Scientist: The target is the damage-inducible protein DinB from an unclassified Pedobacter: MTEKEITDYTKVADQYIIAIFNQSTVAQPEAAQLFSHVLNAQHIWGKRMLGLRPLYGVWELHSQEDFNKISEENFKLIYLALSETTSDQVIYYHNSKGIRYENRVDEILLHLFNHSTYHRGQVVTLLKKAGFEPPVTDYIILKRDQLL

The starting design is a 65-residue minibinder: MTGSEFFAQTALEDEFMTEEFLDLVEDNDTEALKKYFSKEQLAYLAEYYEGEDPEVAAKIRKVLQ

Colleague: All the structures and binding effects we discuss are computed predictions, not measurements.

Scientist: What does the binder candidate E13M/F37A do to binding?

Colleague: Predicted binding is reduced, so the starting design remains the baseline. Binder Glu13 hydrogen-bonds to target Tyr118, and binder Phe37 rests against target Trp59. The candidate cannot be placed reliably, and losing either contact could be responsible.

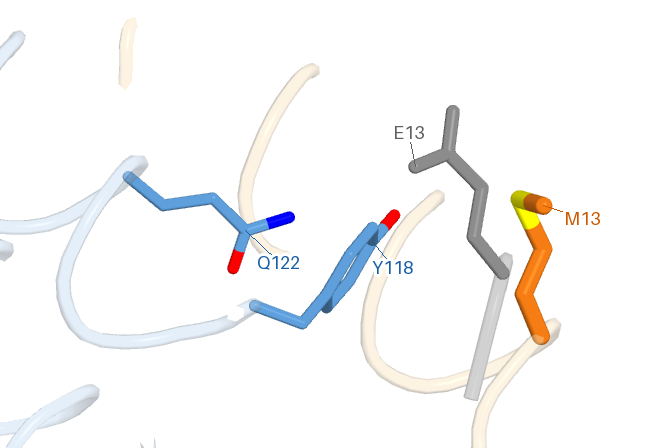
E13M near target Tyr118 and Gln122, with the old side chain gray, the new one orange and target residues blue. The close-ups each come from a single predicted structure, whose polar contacts are dashed; the text goes by what most predictions agree on, which may be fewer bonds.

Scientist: Does F7M/L24M gain affinity?

Colleague: Yes, predicted affinity improves, and this becomes the baseline. Binder Met7 keeps phenylalanine's contacts with target Gln33, Leu34 and Trp59, though not Glu30. Binder Met24 lies against that tryptophan, which leucine only grazed. Binder Phe21 leaves the ring, while binder Glu20 gains a hydrogen bond to the target's Val58 backbone. Flexible methionines may fit this surface better.

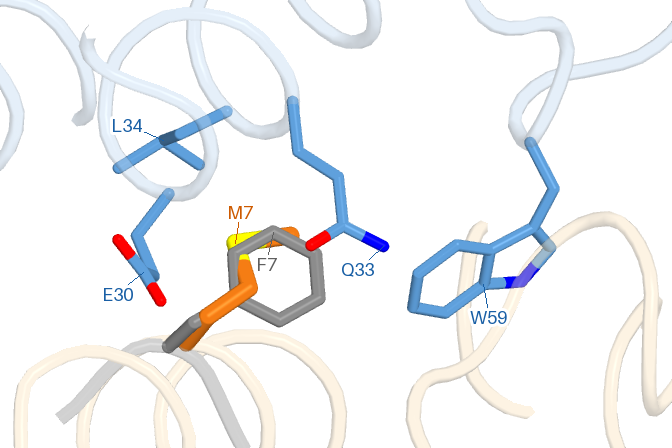
F7M with target Glu30, Gln33, Leu34 and Trp59.

Scientist: How would you describe the impact of E20R/Q41Y?

Colleague: Strongly negative, the predictions suggest. It replaces the side chains that hydrogen-bond to the target's Val58 backbone and Gln33. No dependable complex emerges to show what the bulkier residues do.

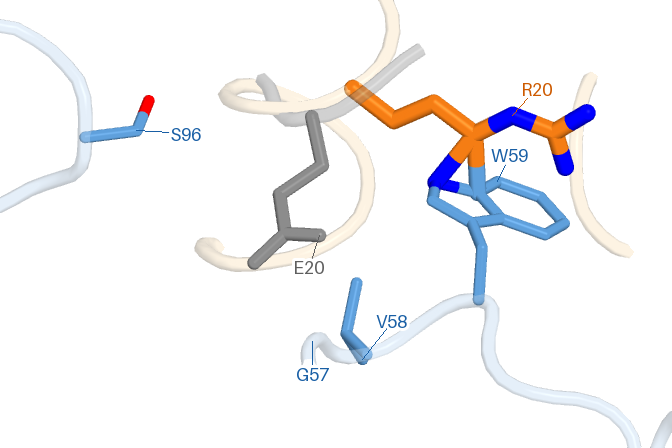
E20R with target Gly57, Val58, Trp59 and Ser96.

Scientist: Does F16E/D23V represent an improvement?

Colleague: Yes, a large predicted one, and both replacements carry forward. Binder position 16 trades contact with target Trp45 for a salt bridge to target Arg48. Binder Val23 leans on target Ser96 and Lys97, giving up aspartate's hydrogen bond and salt bridge, and binder Glu26 also loses its bridge to that lysine. The new charge pair may outweigh those losses, but its effect isn't isolated.

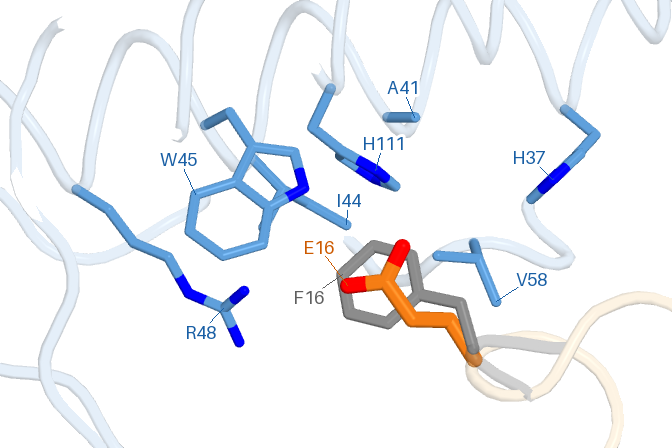
F16E with target Ile44, Trp45, Arg48 and Val58.

Scientist: Summarise the consequence of M7L/V23S.

Colleague: Much weaker predicted binding. Binder Leu7 keeps target Gln33 and Leu34 but misses Trp59, while binder Ser23 hardly reaches target Ser96 and loses Lys97. Thinner packing at both sites is a plausible cause.

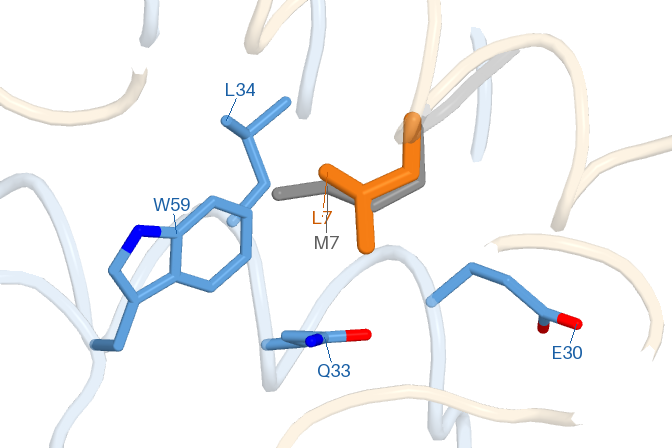
M7L with target Gln33, Leu34 and Trp59.

Scientist: Is M17N/E20D a gain in affinity?

Colleague: No, computed affinity falls sharply, with no trustworthy bound structure. Binder Met17 normally lies against target His37 and Trp59, which a short, polar asparagine probably covers poorly. Binder Asp20 may also fall short of the target backbone that glutamate reaches.

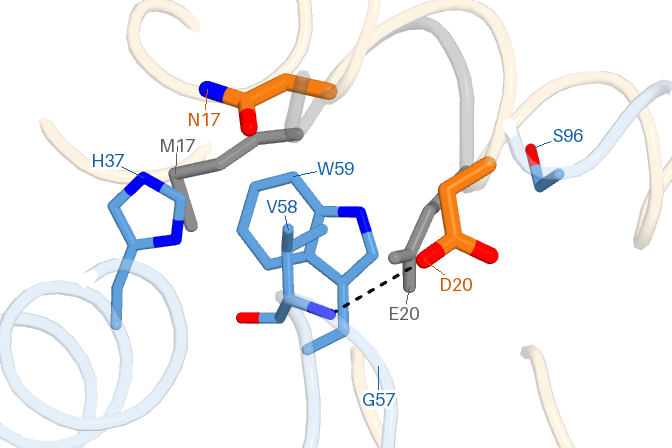
M17N and E20D with target His37, Val58 and Trp59.

Scientist: What impact does S4K/E20I have?

Colleague: Very negative, as modelled, and the binder's placement is uncertain. In the baseline, binder Ser4 hydrogen-bonds to target Glu30, and binder Glu20 to the target's Val58 backbone. Isoleucine's side chain cannot form such a bond.

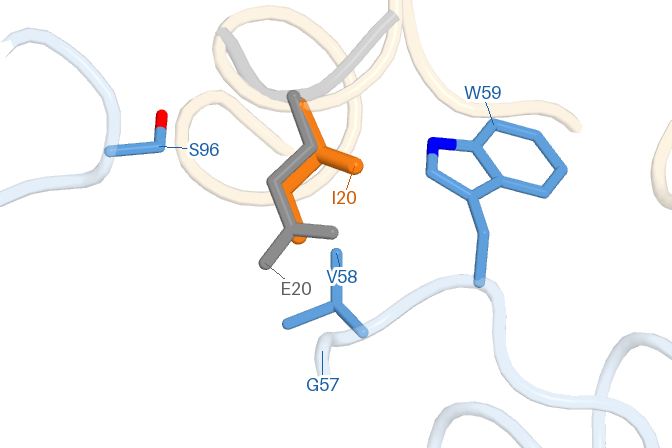
E20I, laid onto the earlier design's pose, with target Gly57, Val58 and Trp59.

Scientist: Does G3K/F37L improve binding?

Colleague: No, a major regression is predicted. Binder Gly3 only skims target Glu30 and Leu126, and binder Phe37 contacts target Trp59. Without a reliable structure for the candidate, the contacts don't explain the drop.

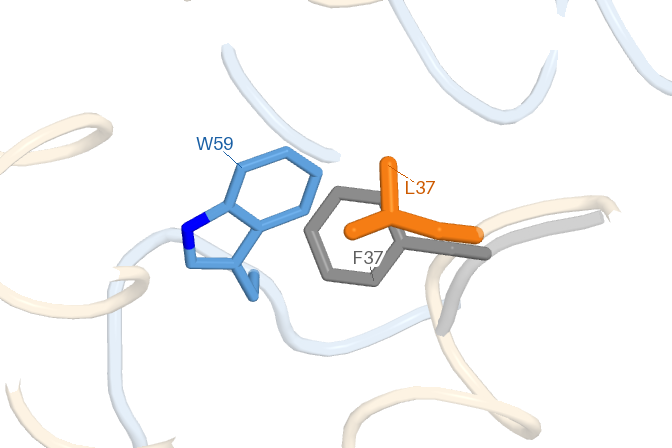
F37L with target Trp59.

Scientist: What is the consequence of D14G/M17L?

Colleague: Greatly reduced binding is expected, with no convincing complex. Binder Asp14 hydrogen-bonds to target His37, His115 and His119, and glycine has no side chain to do so. Branched leucine may also fit target His37 and Trp59 less well than methionine.

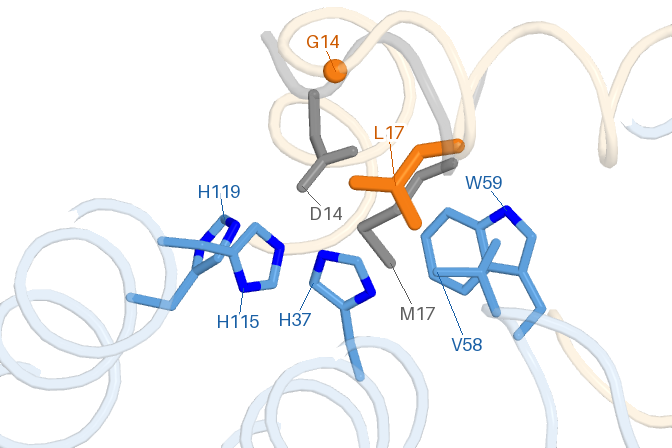
D14G and M17L with target His37, Trp59, His115 and His119.

Scientist: Does V23D/F37L raise affinity?

Colleague: Yes, predicted affinity rises, making this the baseline. The restored binder Asp23 adds a hydrogen bond to target Ser96 and a salt bridge to Lys97, polar partners that valine merely touched. Binder Leu37 still meets target Trp59, which binder Phe21 regains and Met7 leaves. So leucine is tolerated here, hinting that G3K contributed to the earlier drop.

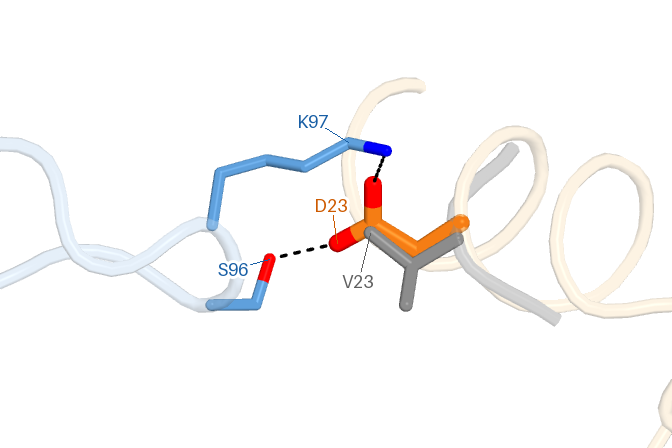
V23D with target Ser96 and Lys97.

Scientist: How would you describe the effect of M17V/Y36N?

Colleague: Heavily negative, by prediction. Both binder positions keep their backbone hydrogen bonds and touch target Trp59. However, binder Val17 loses target His37, and binder Asn36 loses target Glu60 and Leu61. The smaller side chains seem to cover too little.

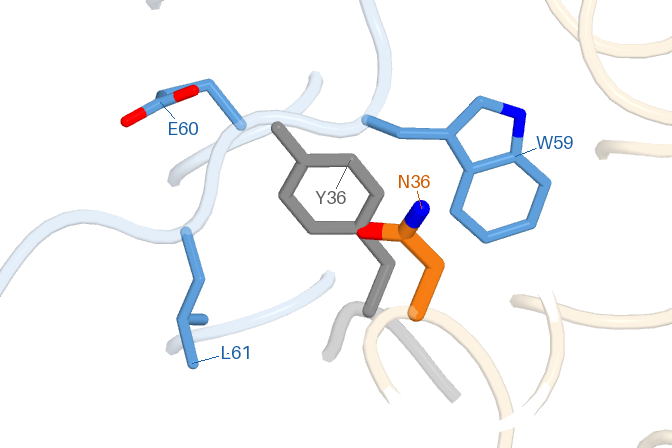
Y36N with target Trp59, Glu60 and Leu61.

Scientist: Is M7S/F21L an improvement?

Colleague: No, a steep predicted regression. Binder Leu21 retains contact with target Trp59, but binder Ser7 scarcely reaches target Glu30 and Gln33 and loses Leu34. That points toward position 7 without proving it.

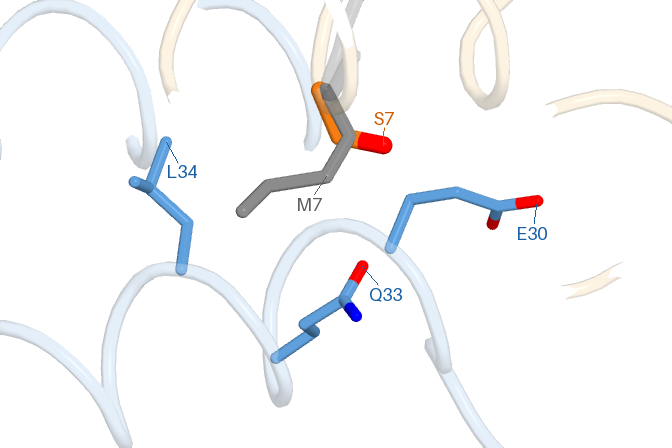
M7S with target Glu30, Gln33 and Leu34.

Scientist: Summarise what S4Y/Y36D does.

Colleague: Modelled binding is far weaker. Binder Tyr4 touches target Glu30 without serine's hydrogen bond. Binder Asp36 gives up tyrosine's contacts with target Glu60 and Leu61 and puts a negative charge near that glutamate, probably repelling it.

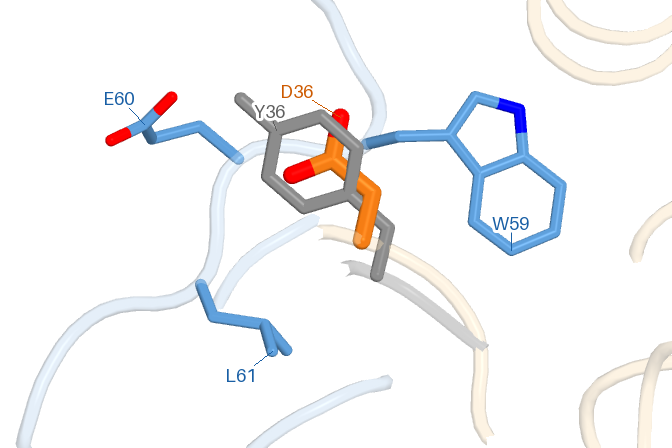
Y36D with target Trp59, Glu60 and Leu61.

Scientist: Does S4N/E16Q gain affinity?

Colleague: No, predicted affinity is about unchanged, and the baseline stays. Binder Asn4 preserves the hydrogen bond to target Glu30. Binder Gln16 swaps the bridge to target Arg48 for contact with Val58, while binder Glu19 gains a hydrogen bond to target Asn95. The salt bridge is apparently either dispensable or compensated for.

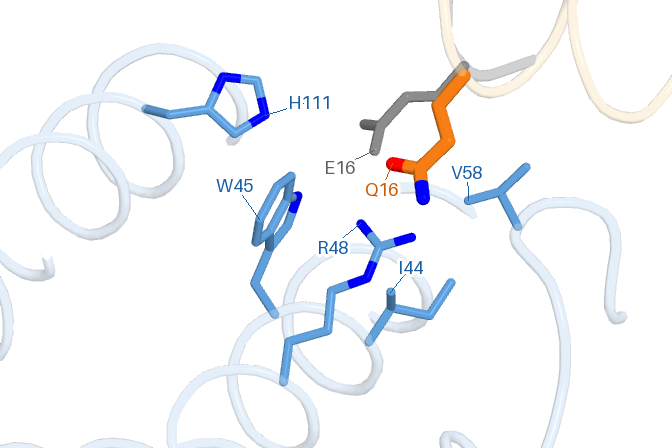
E16Q with target Trp45, Arg48 and Val58.

Scientist: What is the impact of M17H/Y36V?

Colleague: Severely negative in the predictions, with no credible placement. Histidine is stiffer and more polar than the binder methionine lying against target His37 and Trp59, and valine lacks tyrosine's reach and its hydroxyl for target Glu60. Either could matter.

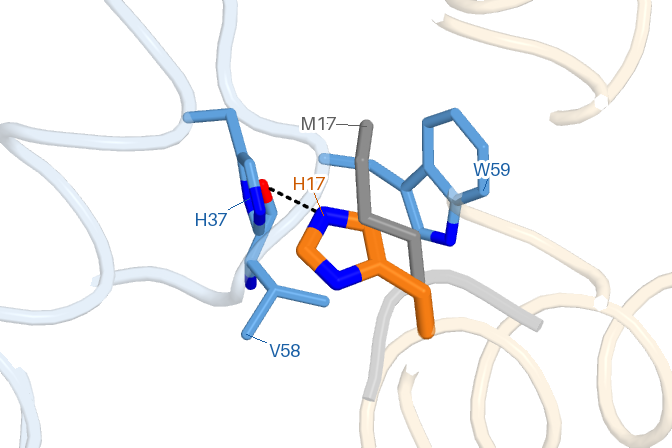
M17H with target His37, Val58 and Trp59.

Scientist: Is S4N/E20M an improvement?

Colleague: No, a large computed regression. Binder Asn4 again bonds to target Glu30, but binder Met20 leaves target Gly57 and Val58 for Trp59 and Ser96. Since S4N appears tolerated alongside E16Q, losing glutamate's bond to the target backbone is the likelier cause.

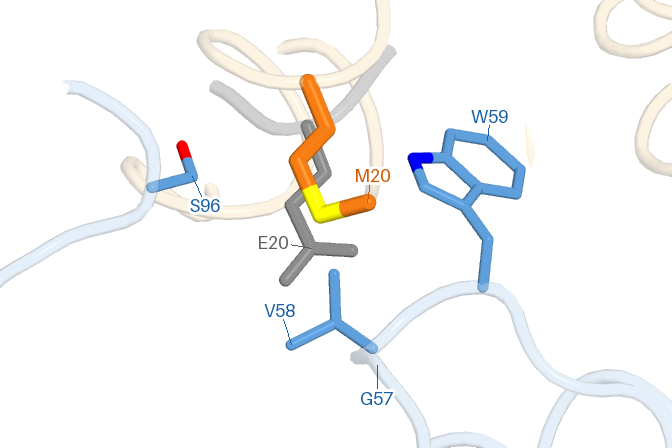
E20M with target Gly57, Val58, Trp59 and Ser96.

Scientist: Summarise the effect of M1K/F6V.

Colleague: Predicted binding is much reduced. The backbone of binder Lys1 gains a hydrogen bond to target Lys129, but binder Val6 loses phenylalanine's contact with target Leu126, keeping only Gln122. Hydrogen bonds from binder Asp14 to target His119 and binder Tyr36 to target Glu60 also disappear, so the binder may sit less snugly.

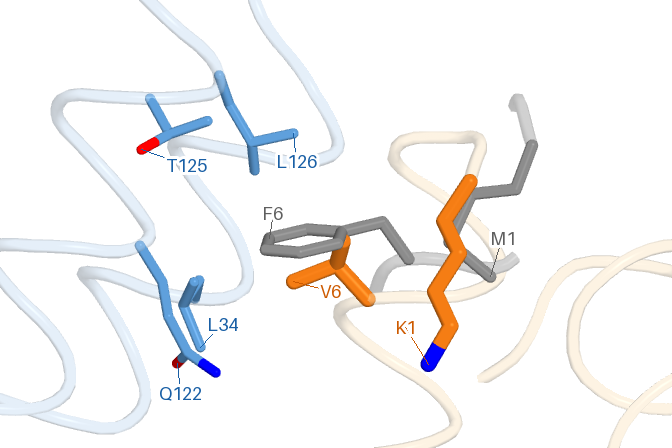
F6V and M1K with target Leu34, Gln122, Thr125 and Leu126.

Scientist: Does D14T/M17E raise affinity?

Colleague: No, expected affinity drops steeply, and the bound structure is unreliable. Threonine probably cannot reproduce binder Asp14's bonds to the target histidines, while glutamate puts a charge where binder Met17 covers target Trp59.

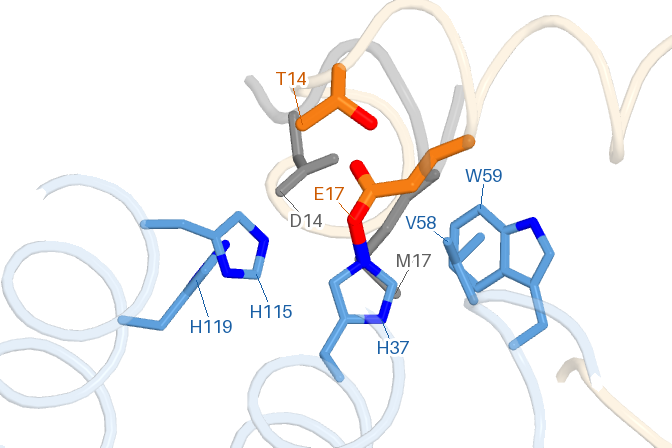
M17E and D14T with target His37, Trp59, His115 and His119.

Scientist: Which design comes out best overall?

Colleague: The one carrying F7M/F16E/L24M/F37L, predicted to bind far better than the start: MTGSEFMAQTALEDEEMTEEFLDMVEDNDTEALKKYLSKEQLAYLAEYYEGEDPEVAAKIRKVLQ

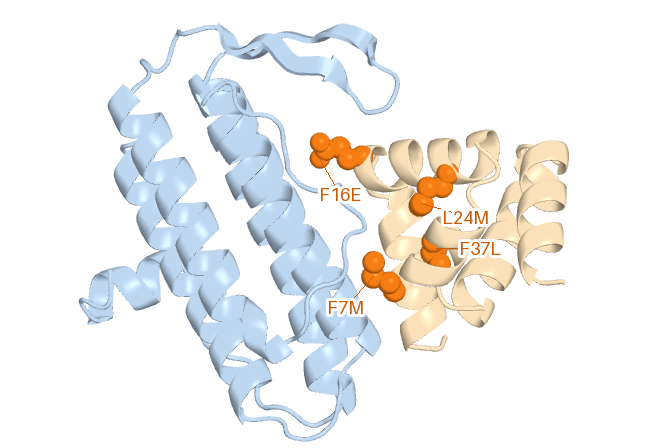
The final complex, with the target pale blue, the binder pale orange and side chains that differ from the start as orange spheres.

Scientist: What does this target want from a binder?

Colleague: The replacements come in pairs, so individual preferences are inferences. The predictions favor surrounding target Trp59 with nonpolar and aromatic binder residues: Met17, Phe21, Met24, Tyr36 and Leu37. They also favor binder Phe6 against target Leu126 and binder Met7 against target Leu34.

Among polar contacts, they favor binder Asp14 for target His37, His115 and His119, binder Glu20 for the target's Val58 backbone, and binder Asp23 for target Ser96 and Lys97. Binder position 16 accepts glutamate or glutamine, and position 4 a small hydrogen-bond donor for target Glu30.

They argue against replacing binder Asp14, Met17 or Glu20, putting small side chains at positions 6, 7 or 36, and placing a negative charge beside target Glu60.